The target is a DUF4219 domain-containing protein from Puccinia striiformis.

Target sequence: MADYEAQTGKTNIPLLMETNFLQWSLRMLAYLRHLALSKYVLEPPLLGLAGAAAAAVATKHAEVVHILMNHIHETVFKTVVTPDIAEDPHAIWESIQSRFASASVNNKGRVWLRFM

Starting nanobody, numbered sequentially along the chain: QVQLQESGGGLVQAGGSLRLSCAASGSISSINPMGWYRQAPGKQRELVAAISSSGITIYANSVKGRFTISRDNAANTVYLQMNSLKPEDTAVYYCNVNIEGPGDTVDYYWGQGTQVTVSS

Co-folded model of the target and the binder:
């Protein structure tokens, strides 16, 4: 017997686009917090783990990365996720913040970025 | 409306191989990513692999080096080549796709699942 739901569903989190970073970020973080997964984007990965502990963390990392991938528009995905960070949800989150914190700052204070 | 059609599951001896396919049809613009989950009895559904439209892949740690995900963007079809199968790979495997929904939503779809059983 499969435990899966036979129904389609939806989240109230949009696909990340150039124009919705703040809304996306707040809703994504709230969603991850609800699942008790927010630490995997907010905190650097733990170092020195081995064996079963490392495997358990790797499983959580893959879950979080997949959630992020499901909510990033394809035109943005290439600019924020590269193969070298694709297994590190914290690095992906930081890449998104860096890409869109500049765009958010640019949208809120476009003149500011041009003068730096 | 999206319909997902999975195939390729079955019974196989340990060390063997299977190839899963999932074709998405219907209102299928903007599918990204496509992926596979699995659920064994008494366990939570877990990600196995996912692939973006640009070819970025993610694998569960337990399947790296043994499973390969690929996709045909023109056919909106995702594949999972499963090699060196182990009894612990026994599960129902589910195809998953996500589509841009109206407004501020993402609509997600699951297949019905296909059973993979690996005997030792």
């Amino acid at each position: 017997m499969a435990d899966y739901e036979a129904q389609t569903g939806k989240t109230n989190i949009p696909l990340l686009m150039e124009t919705n970073f703040l809304q996306w970020s707040l809703r994504m973080l709230a969603y991850l917090r609800h699942l008790a997964l927010s630490k995997y984007v907010l905190e650097p990965p733990l170092l020195g783990l081995a064996g079963a502990a490392a495997a358990a963390v790797a499983t959580k990392h893959a879950e979080v990365v997949h959630i992020l991938m499901n909510h990033i528009h394809e035109t943005v995905f290439k600019t924020v996720v590269t193969p070298d960070i694709a297994e590190d949800p914290h690095a992906i989150w930081e890449s998104i913040q860096s890409r869109f914190a500049s765009a958010s700052v640019n949208n809120k204070g476009r003149v500011w970025l041009r003068f730096m | 409306q999206v319909q997902l059609q999975e195939s390729g599951g079955g019974l196989v001896q340990a060390g063997g191989s299977l190839r899963l396919s999932c074709a998405a049809s219907g209102s299928i613009s903007s599918i990204n990513p496509m992926g596979w989950y699995r659920q064994a009895p008494g366990k939570q559904r877990e990600l196995v692999a996912a692939i973006s439209s640009s070819g970025i892949t993610i694998y569960a740690n337990s399947v790296k080096g043994r499973f390969t995900i690929s996709r045909d963007n023109a056919a909106n079809t995702v594949y999972l080549q499963m090699n060196s199968l182990k009894p612990e790979d026994t599960a129902v495997y589910y195809c998953n796709v996500n589509i841009e929904g109206p407004g501020d939503t993402v609509d997600y779809y699951w297949g019905q699942g296909t059973q993979v059983t690996v005997s030792s």

All structures and binding outcomes here come from a structure prediction model, and none is measured experimentally.

## Variant 1: positions 58 and 100

Mutating the nanobody's isoleucine 58 to phenylalanine and glutamate 100 to leucine gives a large predicted loss. Originally, Ile58 in CDR2 rests against the target's helical Val65 and Met69, and Glu100 in CDR3 against target Leu15. The ring may crowd the helix, but the model cannot place this variant reliably. The starting design remains the running best.

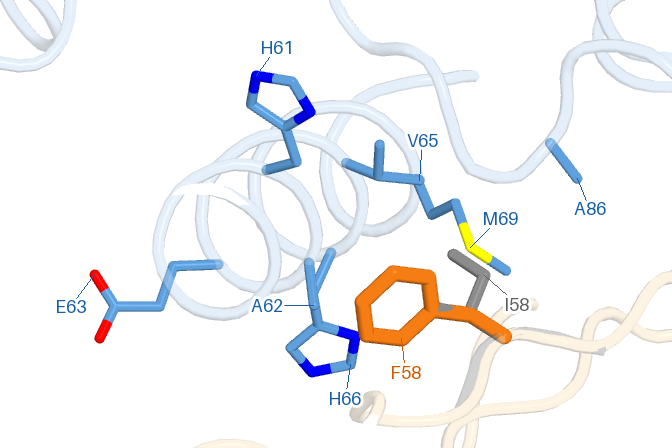
Isoleucine 58 to phenylalanine, overlaid on the earlier pose near target Val65 and Met69, with the old side chain gray, the new one orange and target residues blue. In every panel, a dashed line is a polar contact in that particular model; the text counts only contacts that most of the models share.

## Variant 2: positions 32 and 33

With asparagine 32 to histidine and proline 33 to valine, both in CDR1, predicted affinity is essentially unchanged. His32 reaches target Leu15, and Val33 keeps proline's contacts with target Met69 and Asn70. Binder Tyr108, however, trades target Gly9 and Lys10 for Asn70, so the changes may cancel. Neither mutation is kept.

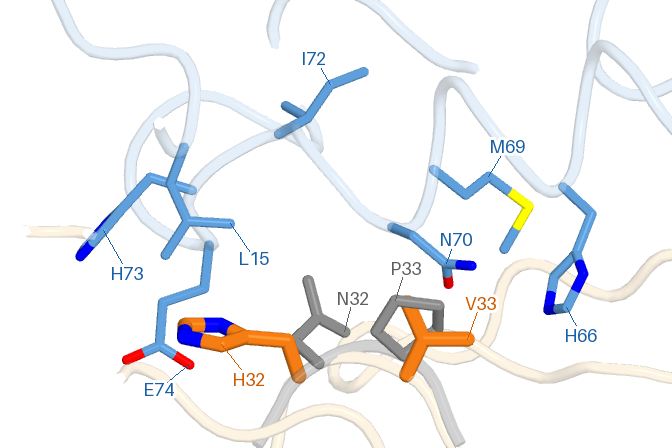
Asparagine 32 to histidine and proline 33 to valine, with target Leu15, Met69 and Asn70.

## Variant 3: positions 51 and 104

Isoleucine 51 to proline with aspartate 104 to arginine is far less likely to bind, by the model. Ile51 only grazes target Met69, while Asp104 lies against target Pro14. Proline could distort the CDR2 backbone, though no trustworthy pose emerges to show it. The pair is dropped.

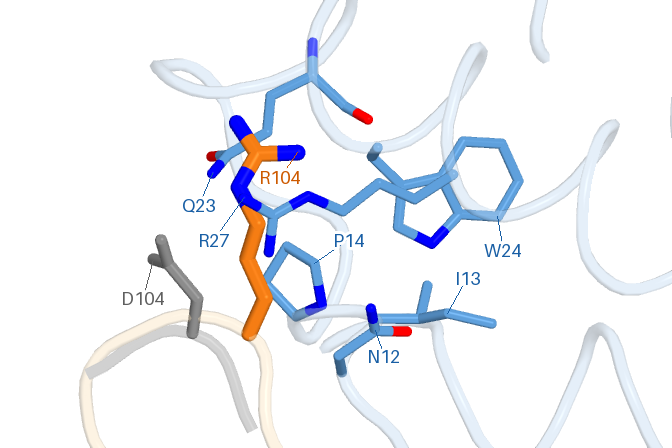
Aspartate 104 to arginine, overlaid on the earlier pose near target Pro14, Gln23 and Arg27.

## Variant 4: positions 52 and 106

The modelled interaction gets much weaker with serine 52 to tyrosine and valine 106 to glutamate, and both are discarded. Ser52 contacts target Phe77. Val106 pairs its backbone with target Thr11 and sits against target Leu15 and His71, where a partly buried charge could be costly. The new pose is too uncertain to tell.

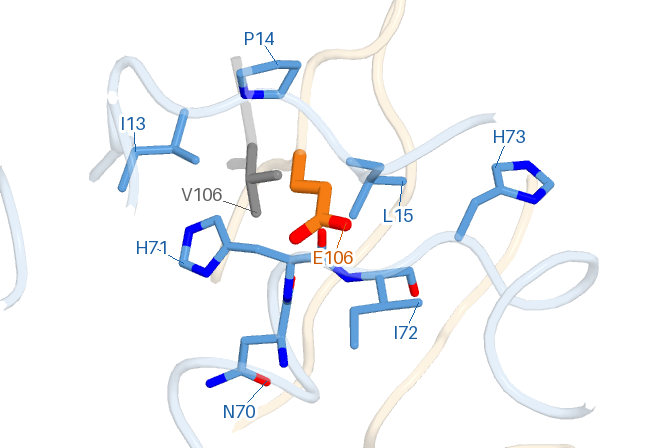
Valine 106 to glutamate, overlaid on the earlier pose near target Leu15 and His71.

## Variant 5: positions 104 and 107

Aspartate 104 to serine and aspartate 107 to arginine bring a large predicted gain, making this the running best. Ser104 still touches target Pro14, and Arg107, like the aspartate, only skims target Gly9 and Lys10. Farther away, binder Ser54 gains hydrogen bonds to target Glu74. Shedding negative charge from CDR3 may help, but the local contacts do not explain the gain.

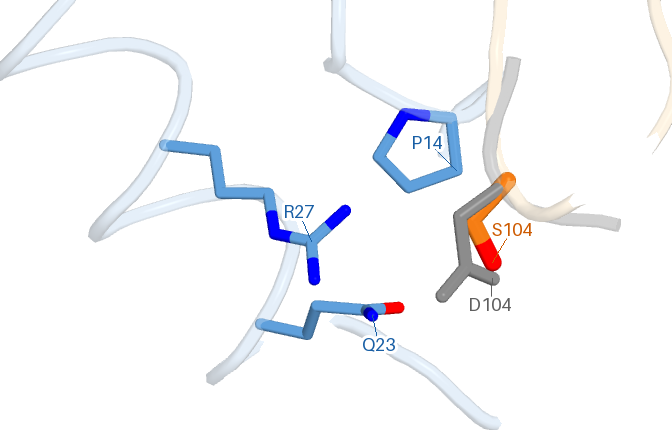
Aspartate 104 to serine, with target Pro14, Gln23 and Arg27.

## Variant 6: positions 106 and 108

Predicted affinity is higher with valine 106 to threonine and tyrosine 108 to tryptophan. Threonine keeps valine's branched shape, its backbone bonds to target Thr11 and Ile13, and its contacts with target Leu15 and His71. Its hydroxyl adds a bond to the Ile13 backbone. Trp108 stays paired with target Gly9 and covers target Thr11. Together they seem to outweigh the hydrogen bonds lost by binder Ser54 and Asn98, and both join the running best.

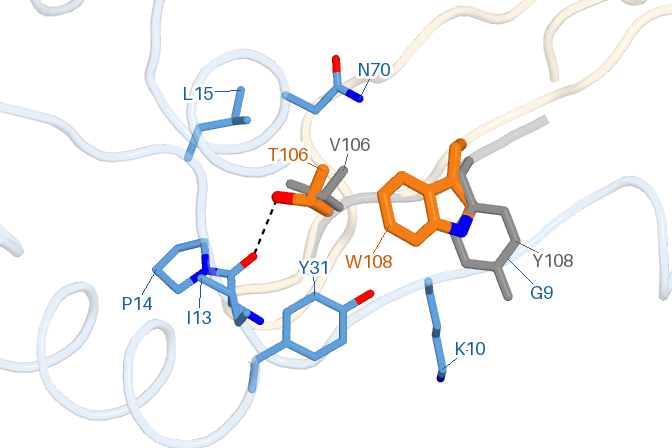
Valine 106 to threonine and tyrosine 108 to tryptophan, with target Gly9, Ile13 and Leu15.

## Variant 7: positions 33 and 104

Proline 33 to arginine plus serine 104 to asparagine produces a large predicted loss and is set aside. Arg33 keeps target Met69 but lets go of Asn70. Asn104 reaches target Met17 and pairs with the backbone of target Leu15, while binder Thr106 loses its backbone pairing with target Thr11 and Ile13. CDR3 appears to sacrifice an anchor for these new contacts.

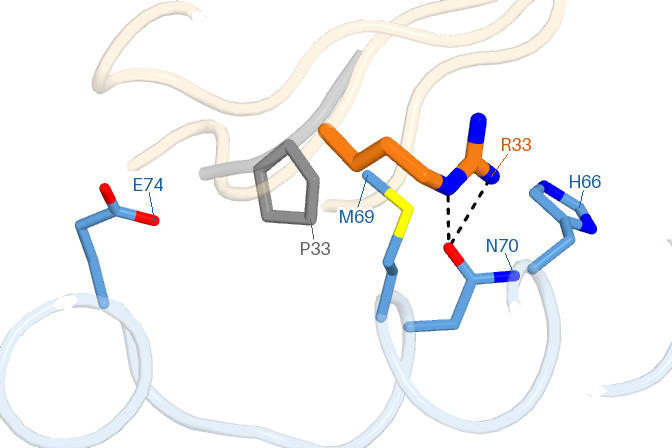
Proline 33 to arginine, with target Met69 and Asn70.

## Variant 8: positions 31, 104 and 105

Combining isoleucine 31 to tyrosine, serine 104 to alanine and threonine 105 to isoleucine makes predicted affinity much lower. The original residues are peripheral, Ile31 near target Glu74 and the others near target Asn12 to Pro14. With no dependable pose, the cause is unresolved. The running best stands.

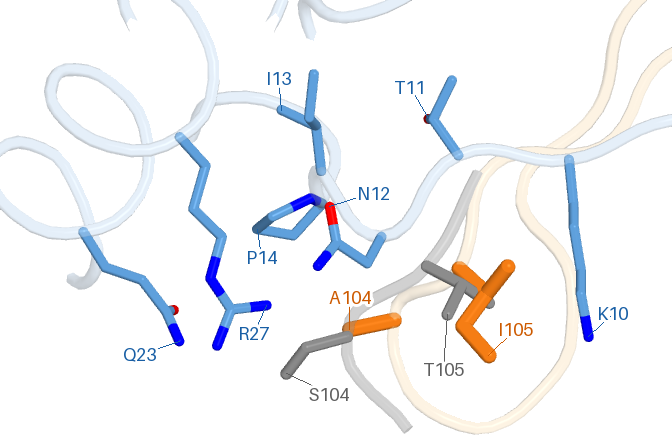
Serine 104 to alanine and threonine 105 to isoleucine, with target Asn12, Ile13 and Pro14.

## Variant 9: positions 53, 56 and 109

Serine 53 to glycine, isoleucine 56 to leucine and tyrosine 109 to valine weaken the modelled interaction, so none is retained. Gly53 lacks the hydroxyl that bonded to target Glu74. Leu56 stays on the hydrophobic patch around target Phe77, exchanging Thr82 for Ala86. Val109 loses tyrosine's contact with target Thr8, and neighboring binder Trp110 unpairs from target Gln7, suggesting a loosened strand.

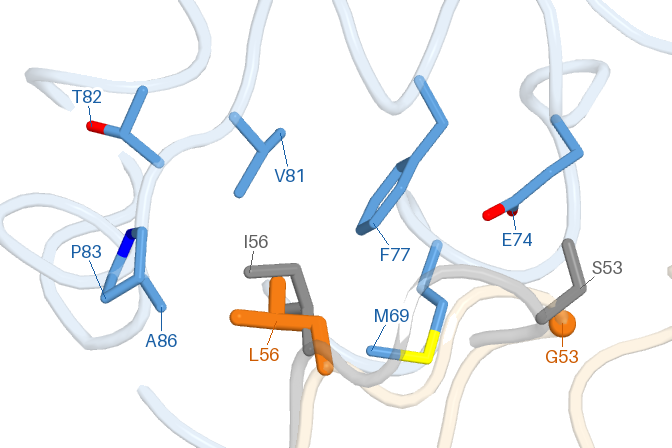
Isoleucine 56 to leucine and serine 53 to glycine, with target Glu74, Phe77 and Pro83.

## Variant 10: positions 104, 105 and 106

A large predicted loss follows serine 104 to isoleucine, threonine 105 to serine and threonine 106 to isoleucine. Ile104 reaches target Met17, while Ser105 makes no lasting contact. Ile106 still touches target Leu15 and His71, but the hydrogen bonds to target Thr11 and Ile13 are gone. Hydrophobic contact apparently cannot replace them, and the running best is unchanged.

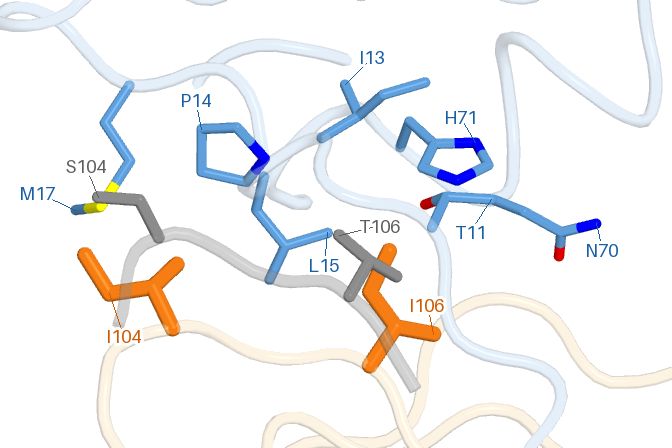
Threonine 106 to isoleucine and serine 104 to isoleucine, with target Ile13, Leu15 and Met17.

## Variant 11: positions 50, 52 and 106

By the model, alanine 50 to leucine, serine 52 to threonine and threonine 106 to serine leave the nanobody much less likely to bind. Leu50 reaches target Met69 and Thr52 keeps target Phe77, but the pose shifts, and binder Leu47 and Ile58 leave target His66. Ser106 loses target Ile13 and Leu15, bonding instead to the backbone of target Asn70. Extra bulk at 50 may displace the helix. The variant is rejected.

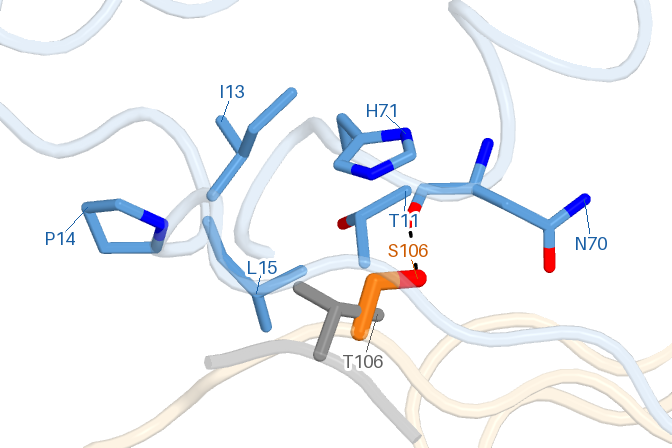
Threonine 106 to serine, with target Thr11, Leu15, Asn70 and His71.

## Variant 12: positions 57 and 109

Threonine 57 to valine with tyrosine 109 to asparagine sharply lowers predicted affinity and is not kept. Position 57 had only brushed target Ala86. Asn109 loses target Thr8, and binder Trp110 again unpairs from target Gln7. The resemblance to variant 9 suggests that the tyrosine ring steadies this strand.

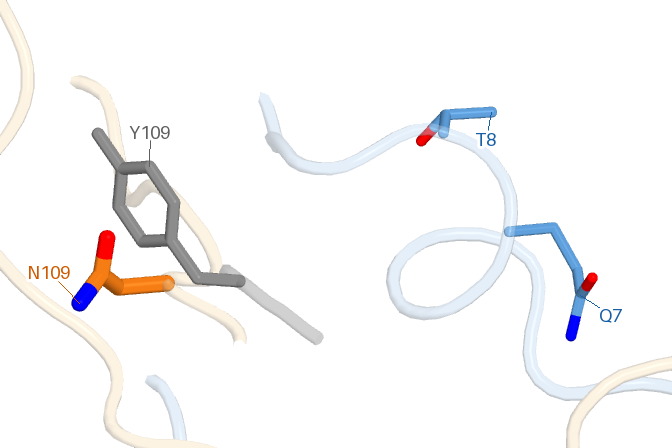
Tyrosine 109 to asparagine, with target Gln7 and Thr8.

## Variant 13: positions 53 and 104

For serine 53 to tyrosine and serine 104 to histidine, the predicted loss is large. Tyr53 leans against target Glu74 in place of serine's hydrogen bond. His104 engages target Leu15 and Met17, while binder Thr106 loses its bonds to target Thr11 and Ile13, echoing variant 7. Both serines stay.

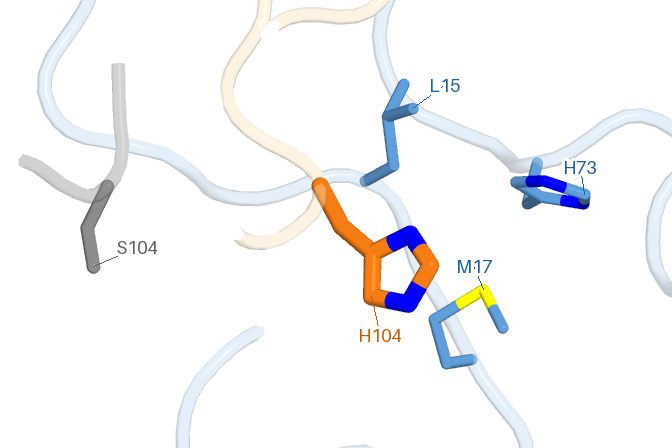
Serine 104 to histidine, with the old binder overlaid on the new pose near target Leu15, Met17 and His73.

## Variant 14: positions 31 and 108

Isoleucine 31 to valine and tryptophan 108 to leucine greatly weaken the modelled interaction. Position 31 had little contact to lose. Leu108 gives up tryptophan's backbone bond to target Gly9 and its contact with target Thr11, and binder Tyr109 and Trp110 detach from target Thr8 and Gln7. A broad ring at 108 probably supports the whole stretch. The running best holds.

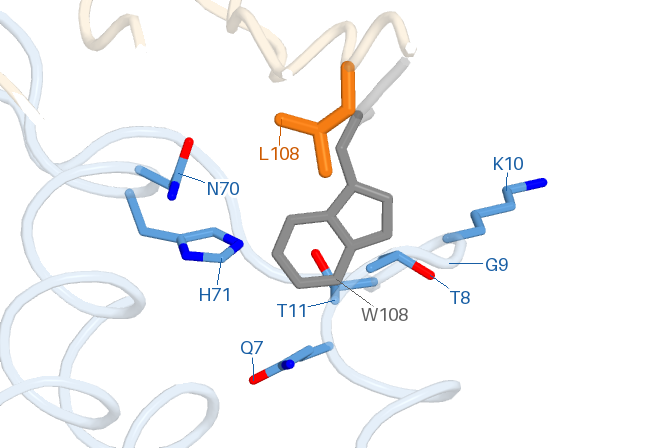
Tryptophan 108 to leucine, with the target's Gln7 to Thr11.

## Variant 15: positions 31 and 104

Predicted affinity is lower with isoleucine 31 to leucine and serine 104 to histidine, and neither goes forward. Leu31 stays at the fringe of target Glu74, and His104 only hovers near target Pro14, Gln23 and Arg27. The contacts are unchanged and offer no explanation.

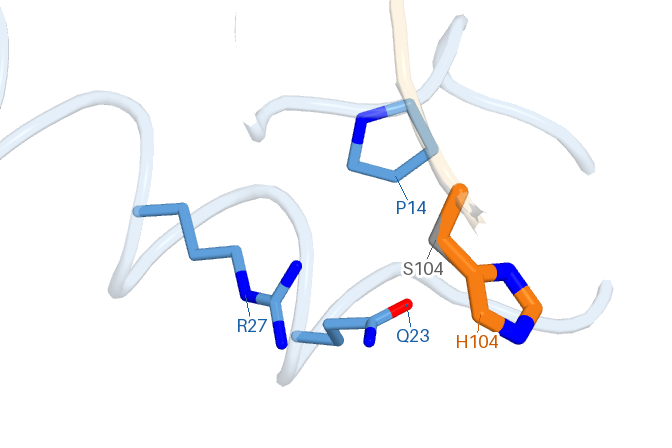
Serine 104 to histidine, with target Pro14, Gln23 and Arg27.

## Variant 16: positions 98 and 104

Asparagine 98 to glutamate together with serine 104 to glycine is far less likely to bind, according to the model, and is discarded. Asn98 sits against target Asn70, where a charge might fit poorly, and glycine could make CDR3 too flexible. Both ideas are speculative, since the model settles on no reliable arrangement.

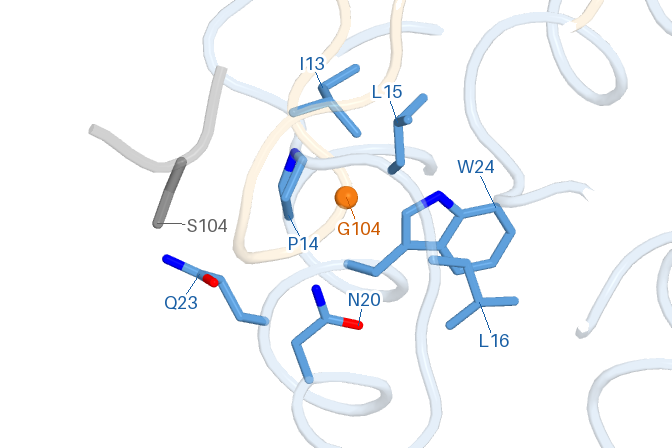
Serine 104 to glycine, overlaid on the earlier pose near target Pro14, Leu15 and Gln23.

## Variant 17: positions 32, 33 and 52

Asparagine 32 to leucine, proline 33 to serine and serine 52 to phenylalanine yield a large predicted gain and become the running best. Leu32 finds a hydrophobic partner in target Leu15, and Ser33 hydrogen-bonds to target Asn70, which proline only touched. Where Ser52 met just target Phe77, Phe52 also spans His66, Met69 and Asn70. This fuller packing plausibly outweighs binder Thr106 losing target Ile13 and Leu15, though no single mutation can take the credit.

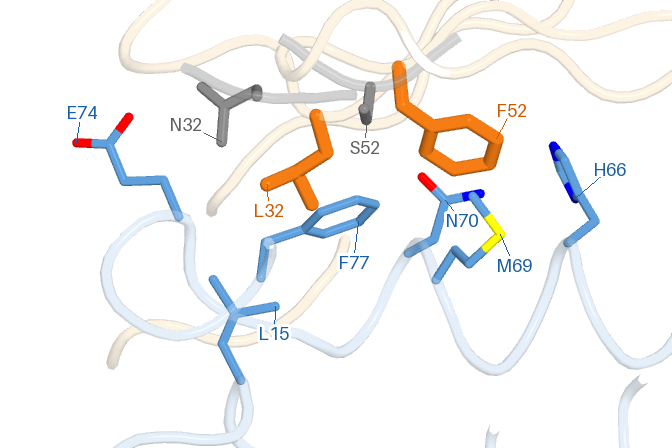
Serine 52 to phenylalanine and asparagine 32 to leucine, with target Leu15, Met69 and Phe77.

## Variant 18: positions 32 and 107

With leucine 32 to tryptophan and arginine 107 to isoleucine, the modelled interaction gets far weaker. Trp32 extends from target Leu15 to His73 and Glu74. Ile107 removes a like-charge pairing with target Lys10, but also most of that contact. Binder Thr106 loses target Thr11 and His71, and binder Tyr59 loses its bond to target Glu87, suggesting that the changes unseat other anchors. Neither is kept.

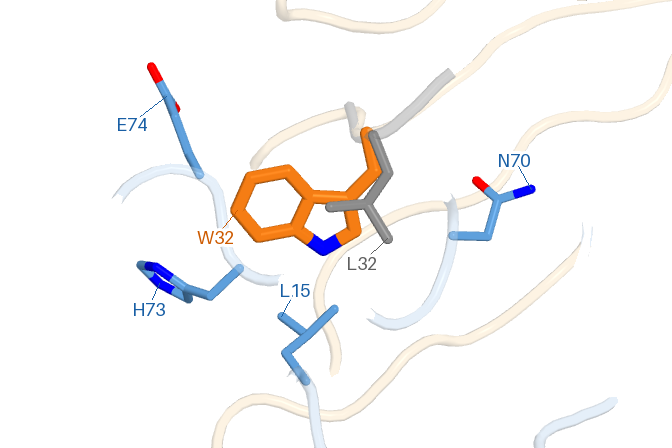
Leucine 32 to tryptophan, with target Leu15, His73 and Glu74.

## What the target wants

Variant 17 is the best design overall, with a confidently modelled interface and much higher predicted affinity than the start. It carries Leu32, Ser33, Phe52, Ser104, Thr106, Arg107 and Trp108.

Final sequence: QVQLQESGGGLVQAGGSLRLSCAASGSISSILSMGWYRQAPGKQRELVAAIFSSGITIYANSVKGRFTISRDNAANTVYLQMNSLKPEDTAVYYCNVNIEGPGSTTRWYWGQGTQVTVSS

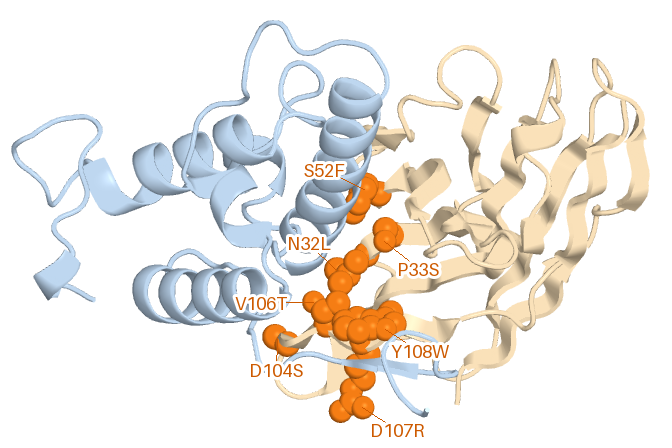
The final complex, with the target pale blue, the binder pale orange and the mutated side chains as orange spheres.

The predictions favor a CDR3 that pairs, backbone to backbone, with the target's Gln7 to Thr11. That stretch does best with a small, branched hydroxyl side chain at binder position 106 and aromatic rings at 108, 109 and 110. Serine at 104 and arginine at 107 are favored together over the original aspartates.

They also favor hydrophobic cover for the target's Val65, Met69 and Phe77, supplied by binder Phe52, Ile56 and Ile58, and a medium hydrophobic side chain at 32 for target Leu15. Polar anchors complete the interface: binder Ser33 to target Asn70, binder Tyr37 to target His66, and a salt bridge from binder Lys64 to target Glu87.

The predictions disfavor variants that shrink the rings at 108 or 109, replace Ser104, or break the backbone bond from Thr106 to target Thr11. Since every mutation was tested in combination, these preferences are inferences, but new contacts repeatedly fail to pay off when CDR3 loses its hold on the target strand.